Side-chain swaps in a minibinder against FliW

The binder covered a patch of strands and loops on FliW, a flagellar assembly factor from Carboxydothermus hydrogenoformans. This surface mixed aromatic rings and small nonpolar residues with charged side chains and exposed backbone.

Target sequence: MFILRLFSPAFGEIEADESQIFSFPEGLPGFSHLKKFLLIRHRDNSPFFFLIAIDEPEIYFILIEPSRLLADYHVELSCEQQGLLHLSEETPVLSLNIVRIPPEAKEMIINLKAPVVFNLQEKIARQIILDADYPVRYPIPLSKVKEKADAGTK

Starting binder, a helical design of 89 residues: MSEKEKEFLKALEELAKKFPKLQLVKVFVQLLAISEDIKEGLEDIKKFFENISEEQLEKVAEKIKDPEERKEFKEMFKELEKKVKELEQ

Every structure and binding outcome described here was predicted by computation, and none was measured.

At the start, the binder's second helix lay across FliW's Ala10, Phe11, Phe48, Phe50 and Tyr60. Its third helix met the target's His42, Arg43 and the stretch from Ala10 to Glu13, while its fourth reached the target's Phe7 and Pro9. Each mutant was made from the running best and compared with it, and every swap was on the binder.

Leu24→Ile changed a second-helix residue that only grazed FliW's Pro9 and Ala10. Slightly tighter binding was computed for this mutant, which became the running best. Ile24 settled against Ala10. Isoleucine branches closer to the backbone than leucine, which may have placed its bulk nearer this small target residue.

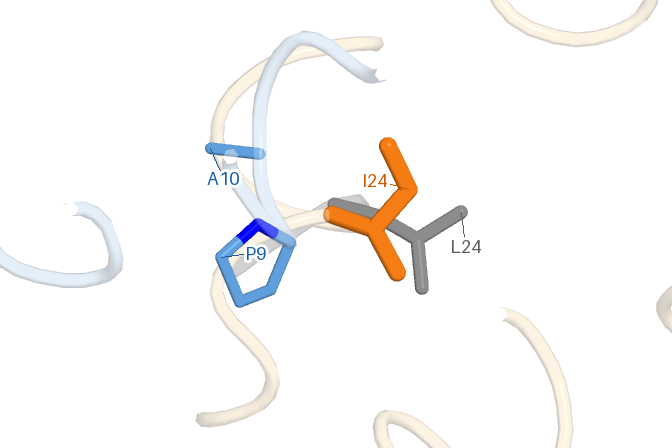
Leu24→Ile beside FliW's Pro9 and Ala10, with the old side chain gray, the new one orange and target residues blue. The close-ups each come from a single predicted structure, whose polar contacts are dashed; a bond that most other predictions lack is treated as absent in the text.

Val27→Ile + Val60→Phe enlarged two valines. Val27, in the second helix, touched the target's Ala10, Phe11 and Tyr60, and Val60, in the fourth, touched Pro9. With this pair, the binder ended up binding worse in the prediction. Both new residues kept the same partners, but binder Ile24 lost Ala10 and binder Phe48 lost Phe11, despite gains elsewhere. Extra bulk at either site may have nudged the helices out of place.

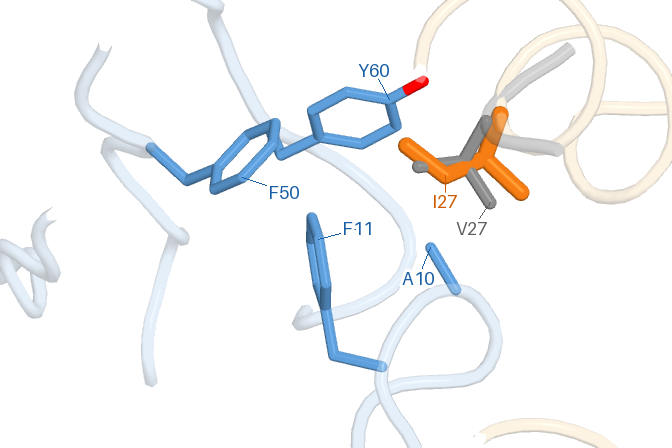
Val27→Ile among FliW's Ala10, Phe11, Phe50 and Tyr60.

Val27→Ala trimmed the side chain resting on the target's Ala10, Phe11 and Tyr60. The model marked it as probably a neutral change, and valine stayed. Ala27 reached only Ala10, while binder Ala33 and Lys59 picked up the target's Ala105 and Phe7, respectively, perhaps offsetting the loss.

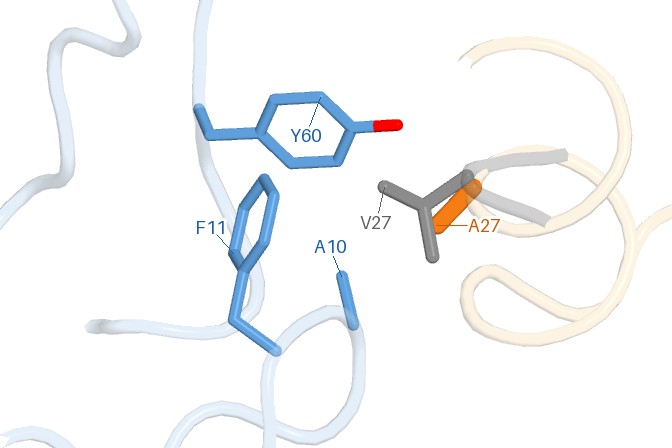
Val27→Ala with FliW's Ala10, Phe11 and Tyr60.

Gln56→Asp put an acid in the fourth helix, where glutamine leaned on FliW's Phe7. The likely effect was weaker predicted binding, though with some doubt, and the mutant was set aside. Asp56 touched Phe7 and also the target's Glu13. Bringing these negative charges together may have carried a cost.

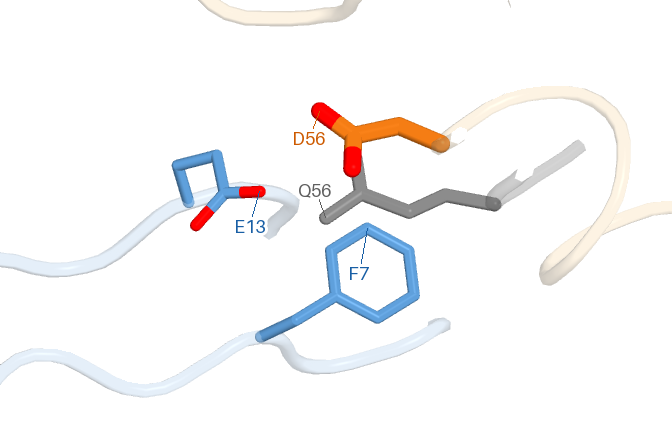
Gln56→Asp next to FliW's Phe7 and Glu13.

Asn51→Lys + Ile52→Tyr altered the end of the third helix, where Asn51 brushed the target's Glu13, and the following loop, where Ile52 touched Phe7. Computed binding was essentially unaltered, so the running best stood. Lys51 met the target's Gly12 and formed a backbone hydrogen bond with Glu13. Tyr52 covered Phe7, Phe11 and Gly12 and hydrogen-bonded to the nearby target backbone. However, binder Ile24 and Val27 lost contacts, which may have cancelled the gains.

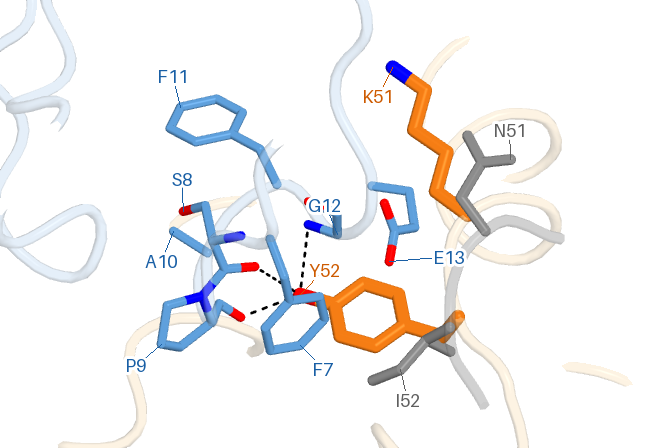
Asn51→Lys + Ile52→Tyr along FliW's Phe7 to Glu13.

Leu31→Asp + Asp44→Glu changed a second-helix leucine lying on FliW's Phe50 and a third-helix aspartate that hydrogen-bonded to His42 and formed a salt bridge with Arg43. As for this mutant, it ended up with far worse predicted binding and was dropped. It could not be placed reliably on the target. Burying a charge against a phenylalanine is costly, and a longer acid could have upset the polar contacts, so either swap might have been responsible.

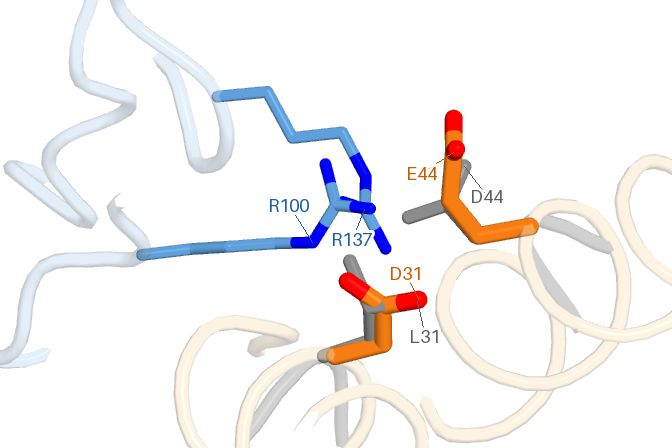
Leu31→Asp + Asp44→Glu near FliW's Arg100 and Arg137, with the old binder overlaid on the new pose.

Gln56→Tyr offered the target's Phe7 a ring in place of the glutamine that touched it. The prediction pointed to a worse binder, and the swap was not kept. Tyr56 lay against Phe7, Pro9 and Gly12 and hydrogen-bonded to the Pro9 backbone. Meanwhile binder Ile24, Val27 and Ile34 all gave up contacts, suggesting that the local gain came at the second helix's expense.

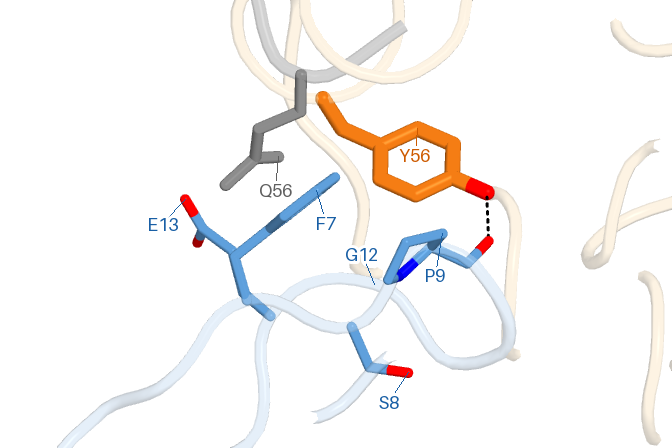
Gln56→Tyr with FliW's Phe7, Pro9, Gly12 and Glu13.

Gln23→Ala + Ile52→Phe replaced a second-helix glutamine, hydrogen-bonded to the backbone of FliW's Glu58, and the loop isoleucine on Phe7. The expected effect was stronger binding, and both swaps entered the running best. Ala23 rested on the target's Ala10, and Phe52 on Phe7. A snug methyl group or ring-against-ring packing could have helped, but the two were not tested separately.

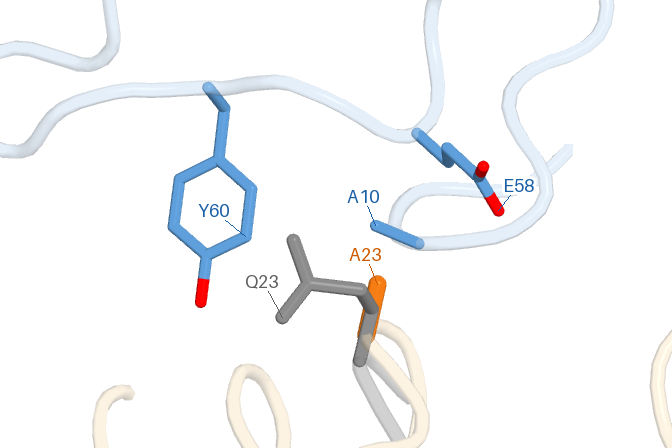
Gln23→Ala with FliW's Ala10, Glu58 and Tyr60.

Lys63→Tyr replaced a fourth-helix lysine that formed a salt bridge with the target's Glu58. Binding was computed to be about the same, and lysine was retained. Tyr63 touched Pro9 and Glu58 and hydrogen-bonded to the latter, apparently an even trade for the charge pair.

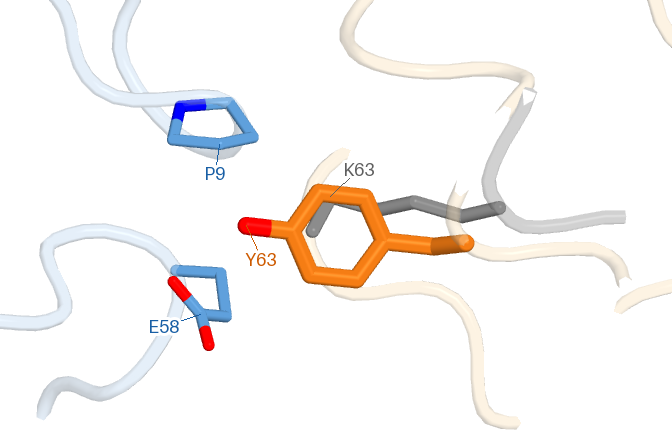
Lys63→Tyr beside FliW's Pro9 and Glu58.

Ile24→Val + Ile34→Arg changed two second-helix isoleucines, the first on FliW's Ala10 and the other on His42 and Phe48. This binder ended up far worse in the model and was discarded. No dependable bound arrangement emerged. A long, charged arginine plausibly suited the aromatic site poorly, though this pair alone could not show which swap mattered.

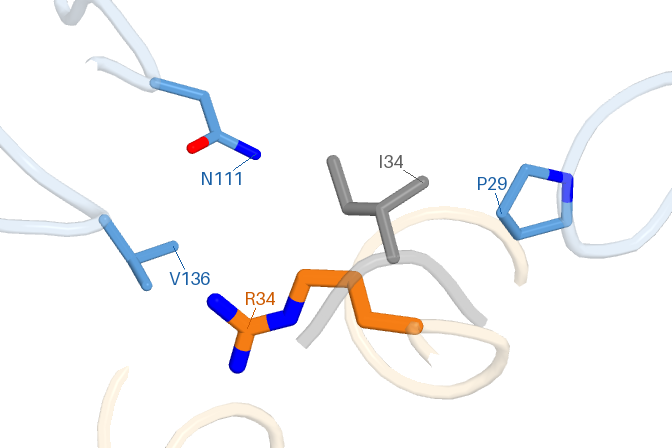
Ile34→Arg near FliW's Pro29, Asn111 and Val136, with the old binder overlaid on the new pose.

Ile34→Trp put a large ring system where isoleucine met the target's His42 and Phe48. The prediction labelled it a far worse binder, so isoleucine stayed. Again the binder's position was too uncertain for contacts to be read. Since tryptophan is also hydrophobic, size and shape probably mattered here.

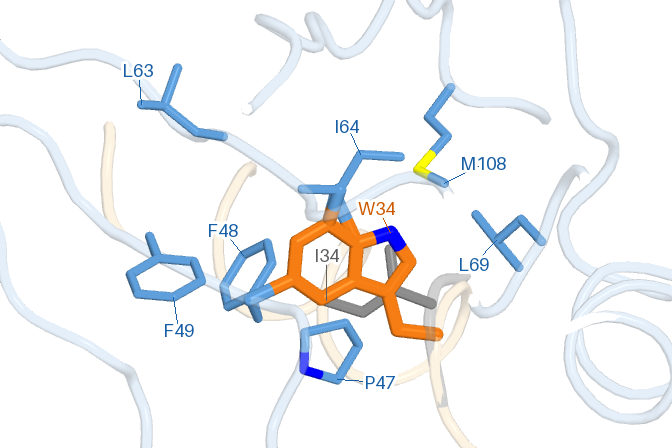
Ile34→Trp near FliW's Pro47, Phe48 and Phe49, with the old binder overlaid on the new pose.

Val27→Thr exchanged a methyl for a hydroxyl in the side chain facing FliW's Ala10, Phe11 and Tyr60. The modelled effect was weaker binding, and the running best was unchanged. Thr27 still touched Ala10 and Phe11, and it hydrogen-bonded to Tyr60 and the Ala10 backbone. Because alanine had been tolerated, polarity was the likelier problem: the new bonds may not have repaid the cost of stripping water from the hydroxyl.

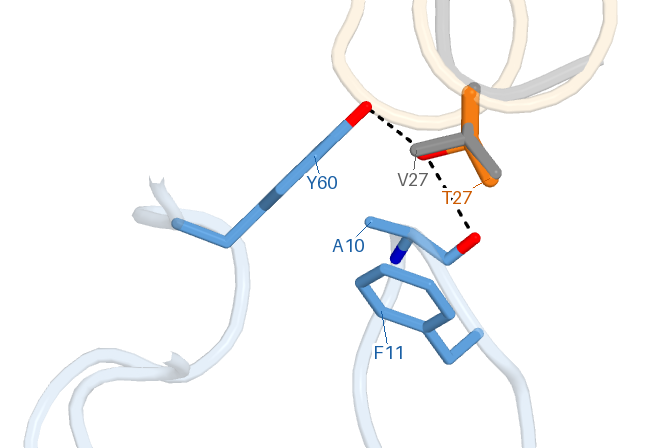
Val27→Thr among FliW's Ala10, Phe11 and Tyr60.

Leu31→Phe + Gln56→Leu replaced the leucine on the target's Phe50 and the glutamine that now both touched Phe7 and hydrogen-bonded to Glu13. Much weaker binding was computed, and neither swap was kept. Phe31 reached Phe11, His42 and Phe50, while Leu56 kept Phe7 without the hydrogen bond. The binder's own Glu13 also came near FliW's Glu104. Crowding or repulsion may have contributed, but the contacts did not explain so large a drop.

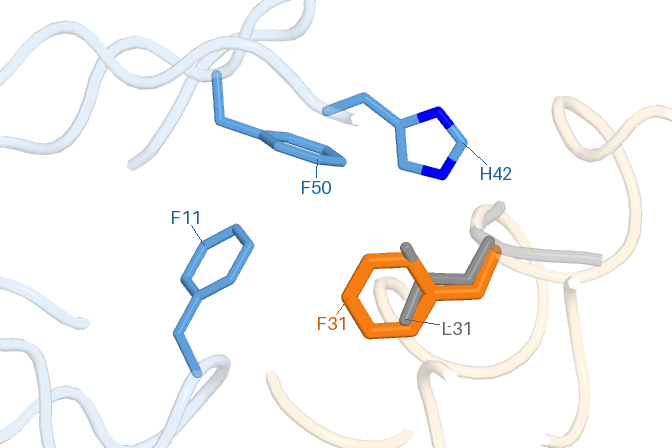
Leu31→Phe with FliW's Phe11, His42 and Phe50.

Ile24→Val, this time alone, shortened the side chain on the target's Ala10. The binder ended up binding better in the prediction and became the running best. Val24 kept the same partner, so the contacts offered no explanation, though valine may have preserved isoleucine's early branch with less bulk. This result pointed to arginine as the trouble in Ile24→Val + Ile34→Arg.

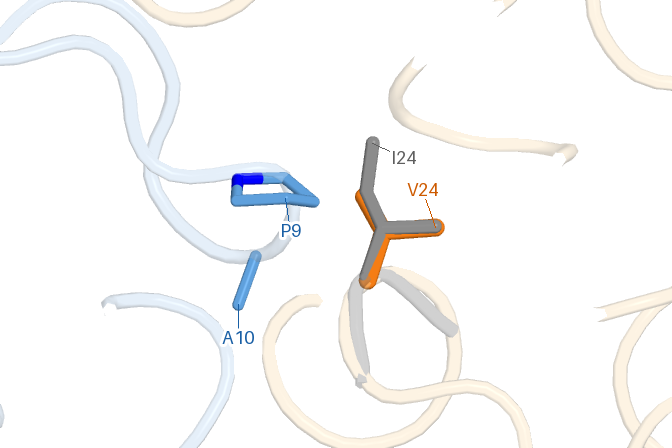
Ile24→Val beside FliW's Pro9 and Ala10.

Phe48→Met + Gln56→Asp changed the binder's third-helix ring over FliW's Ala10, Phe11 and Gly12, along with the glutamine at Phe7 and Glu13. The model indicated a slightly better binder, and both swaps were carried forward. Met48 touched only Phe11, and Asp56 again sat against Phe7 and the like-charged Glu13. Binder Asn51 gained contact with Gly12 and hydrogen bonds to the backbone of Phe11 and Glu13. Flexible methionine may have let it approach, but Asp56 had been tried alone only in an earlier design, so the credit stayed with the pair.

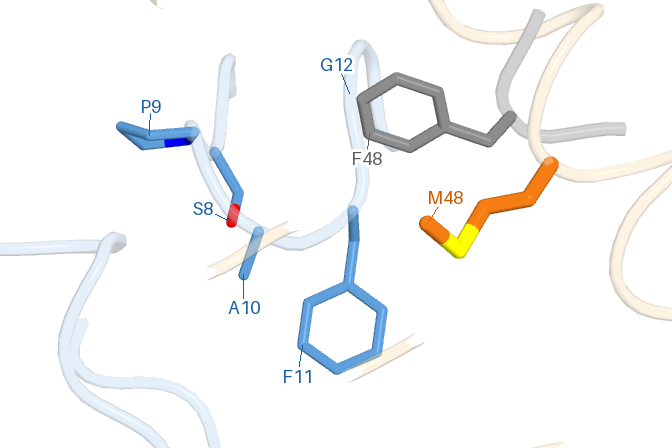
Phe48→Met along FliW's Ser8 to Gly12.

Asp44→Tyr + Phe52→Trp replaced the aspartate paired with the target's His42 and Arg43 and the loop ring now covering Phe7, Phe11 and Gly12. The expected effect was weaker binding, and the mutant was left behind. Tyr44 rested on His42 without the hydrogen bond or salt bridge, and Trp52 traded Phe11 for Pro9. Either the lost polar contacts or the larger loop residue could have accounted for this.

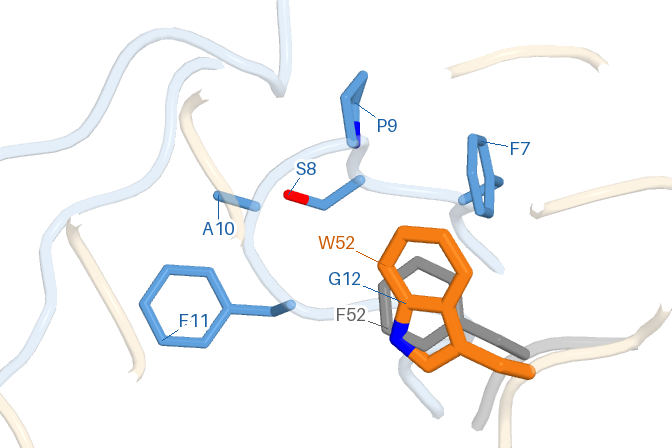
Phe52→Trp along FliW's Phe7 to Gly12.

Ala33→Trp + Ile34→Val altered the end of the second helix. Ala33 touched FliW's Ile101 and hydrogen-bonded through its backbone to Lys146, while Ile34 lay on His42 and Phe48. Weaker binding was computed, and the running best stood. Those contacts survived, and Trp33 added the target's Pro103, Ala105, Lys106 and Leu142. The contacts therefore left the decline unexplained, although tryptophan might have fitted awkwardly or valine too loosely.

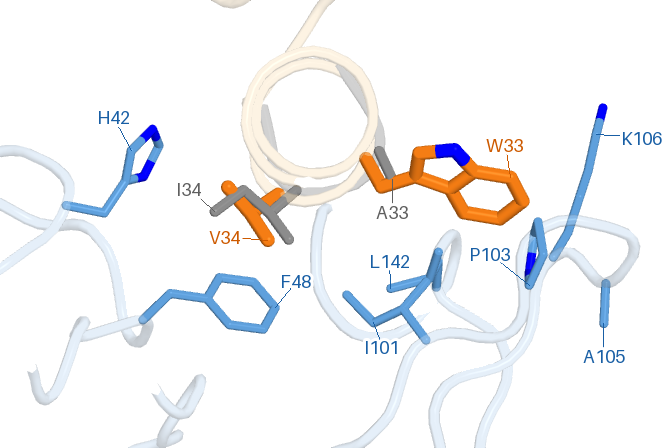
Ala33→Trp + Ile34→Val with FliW's His42, Phe48, Ile101, Ala105 and Leu142.

The best design overall carried Gln23→Ala + Leu24→Val + Phe48→Met + Ile52→Phe + Gln56→Asp. It was predicted to bind far better than the start, with a confidently modelled interface.

Final binder: MSEKEKEFLKALEELAKKFPKLAVVKVFVQLLAISEDIKEGLEDIKKMFENFSEEDLEKVAEKIKDPEERKEFKEMFKELEKKVKELEQ

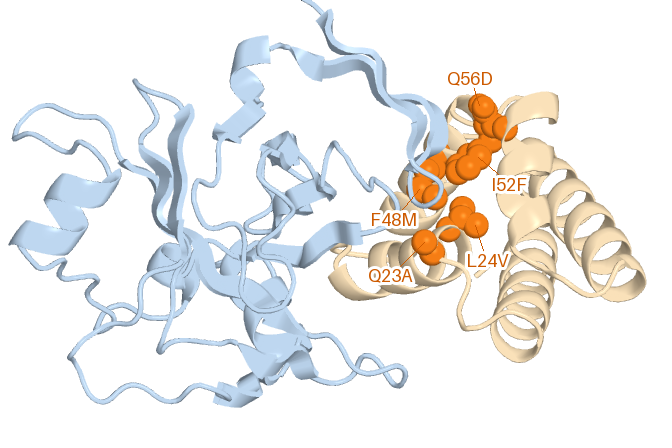
The whole final complex, with FliW pale blue, the binder pale orange and side chains that differ from the start as orange spheres.

Against FliW, the predictions favored compact nonpolar side chains along the binder's second helix: Ala23 and Val24 at the target's Ala10, valine or alanine at position 27, Leu31 on the target's Phe50, and Ile34 on its His42 and Phe48. Along the target's Phe7 to Glu13, they favored binder Phe52 and Met48, each introduced as half of a pair, with Asn51 bonding to the target backbone. Binder Asp56 appeared acceptable only in that later setting. The favored design also kept binder Asp44 at the target's His42 and Arg43, and binder Gln30, never varied, at its Tyr60.

The predictions disfavored a hydroxyl at binder position 27, tyrosine at 56, and especially tryptophan or, by inference, arginine at 34. Both pairs that replaced Leu31 fared very badly, so changes there called for caution. Larger rings and extra hydrogen bonds often brought no predicted gain, and modest swaps that preserved the second helix's nonpolar contacts generally fared better.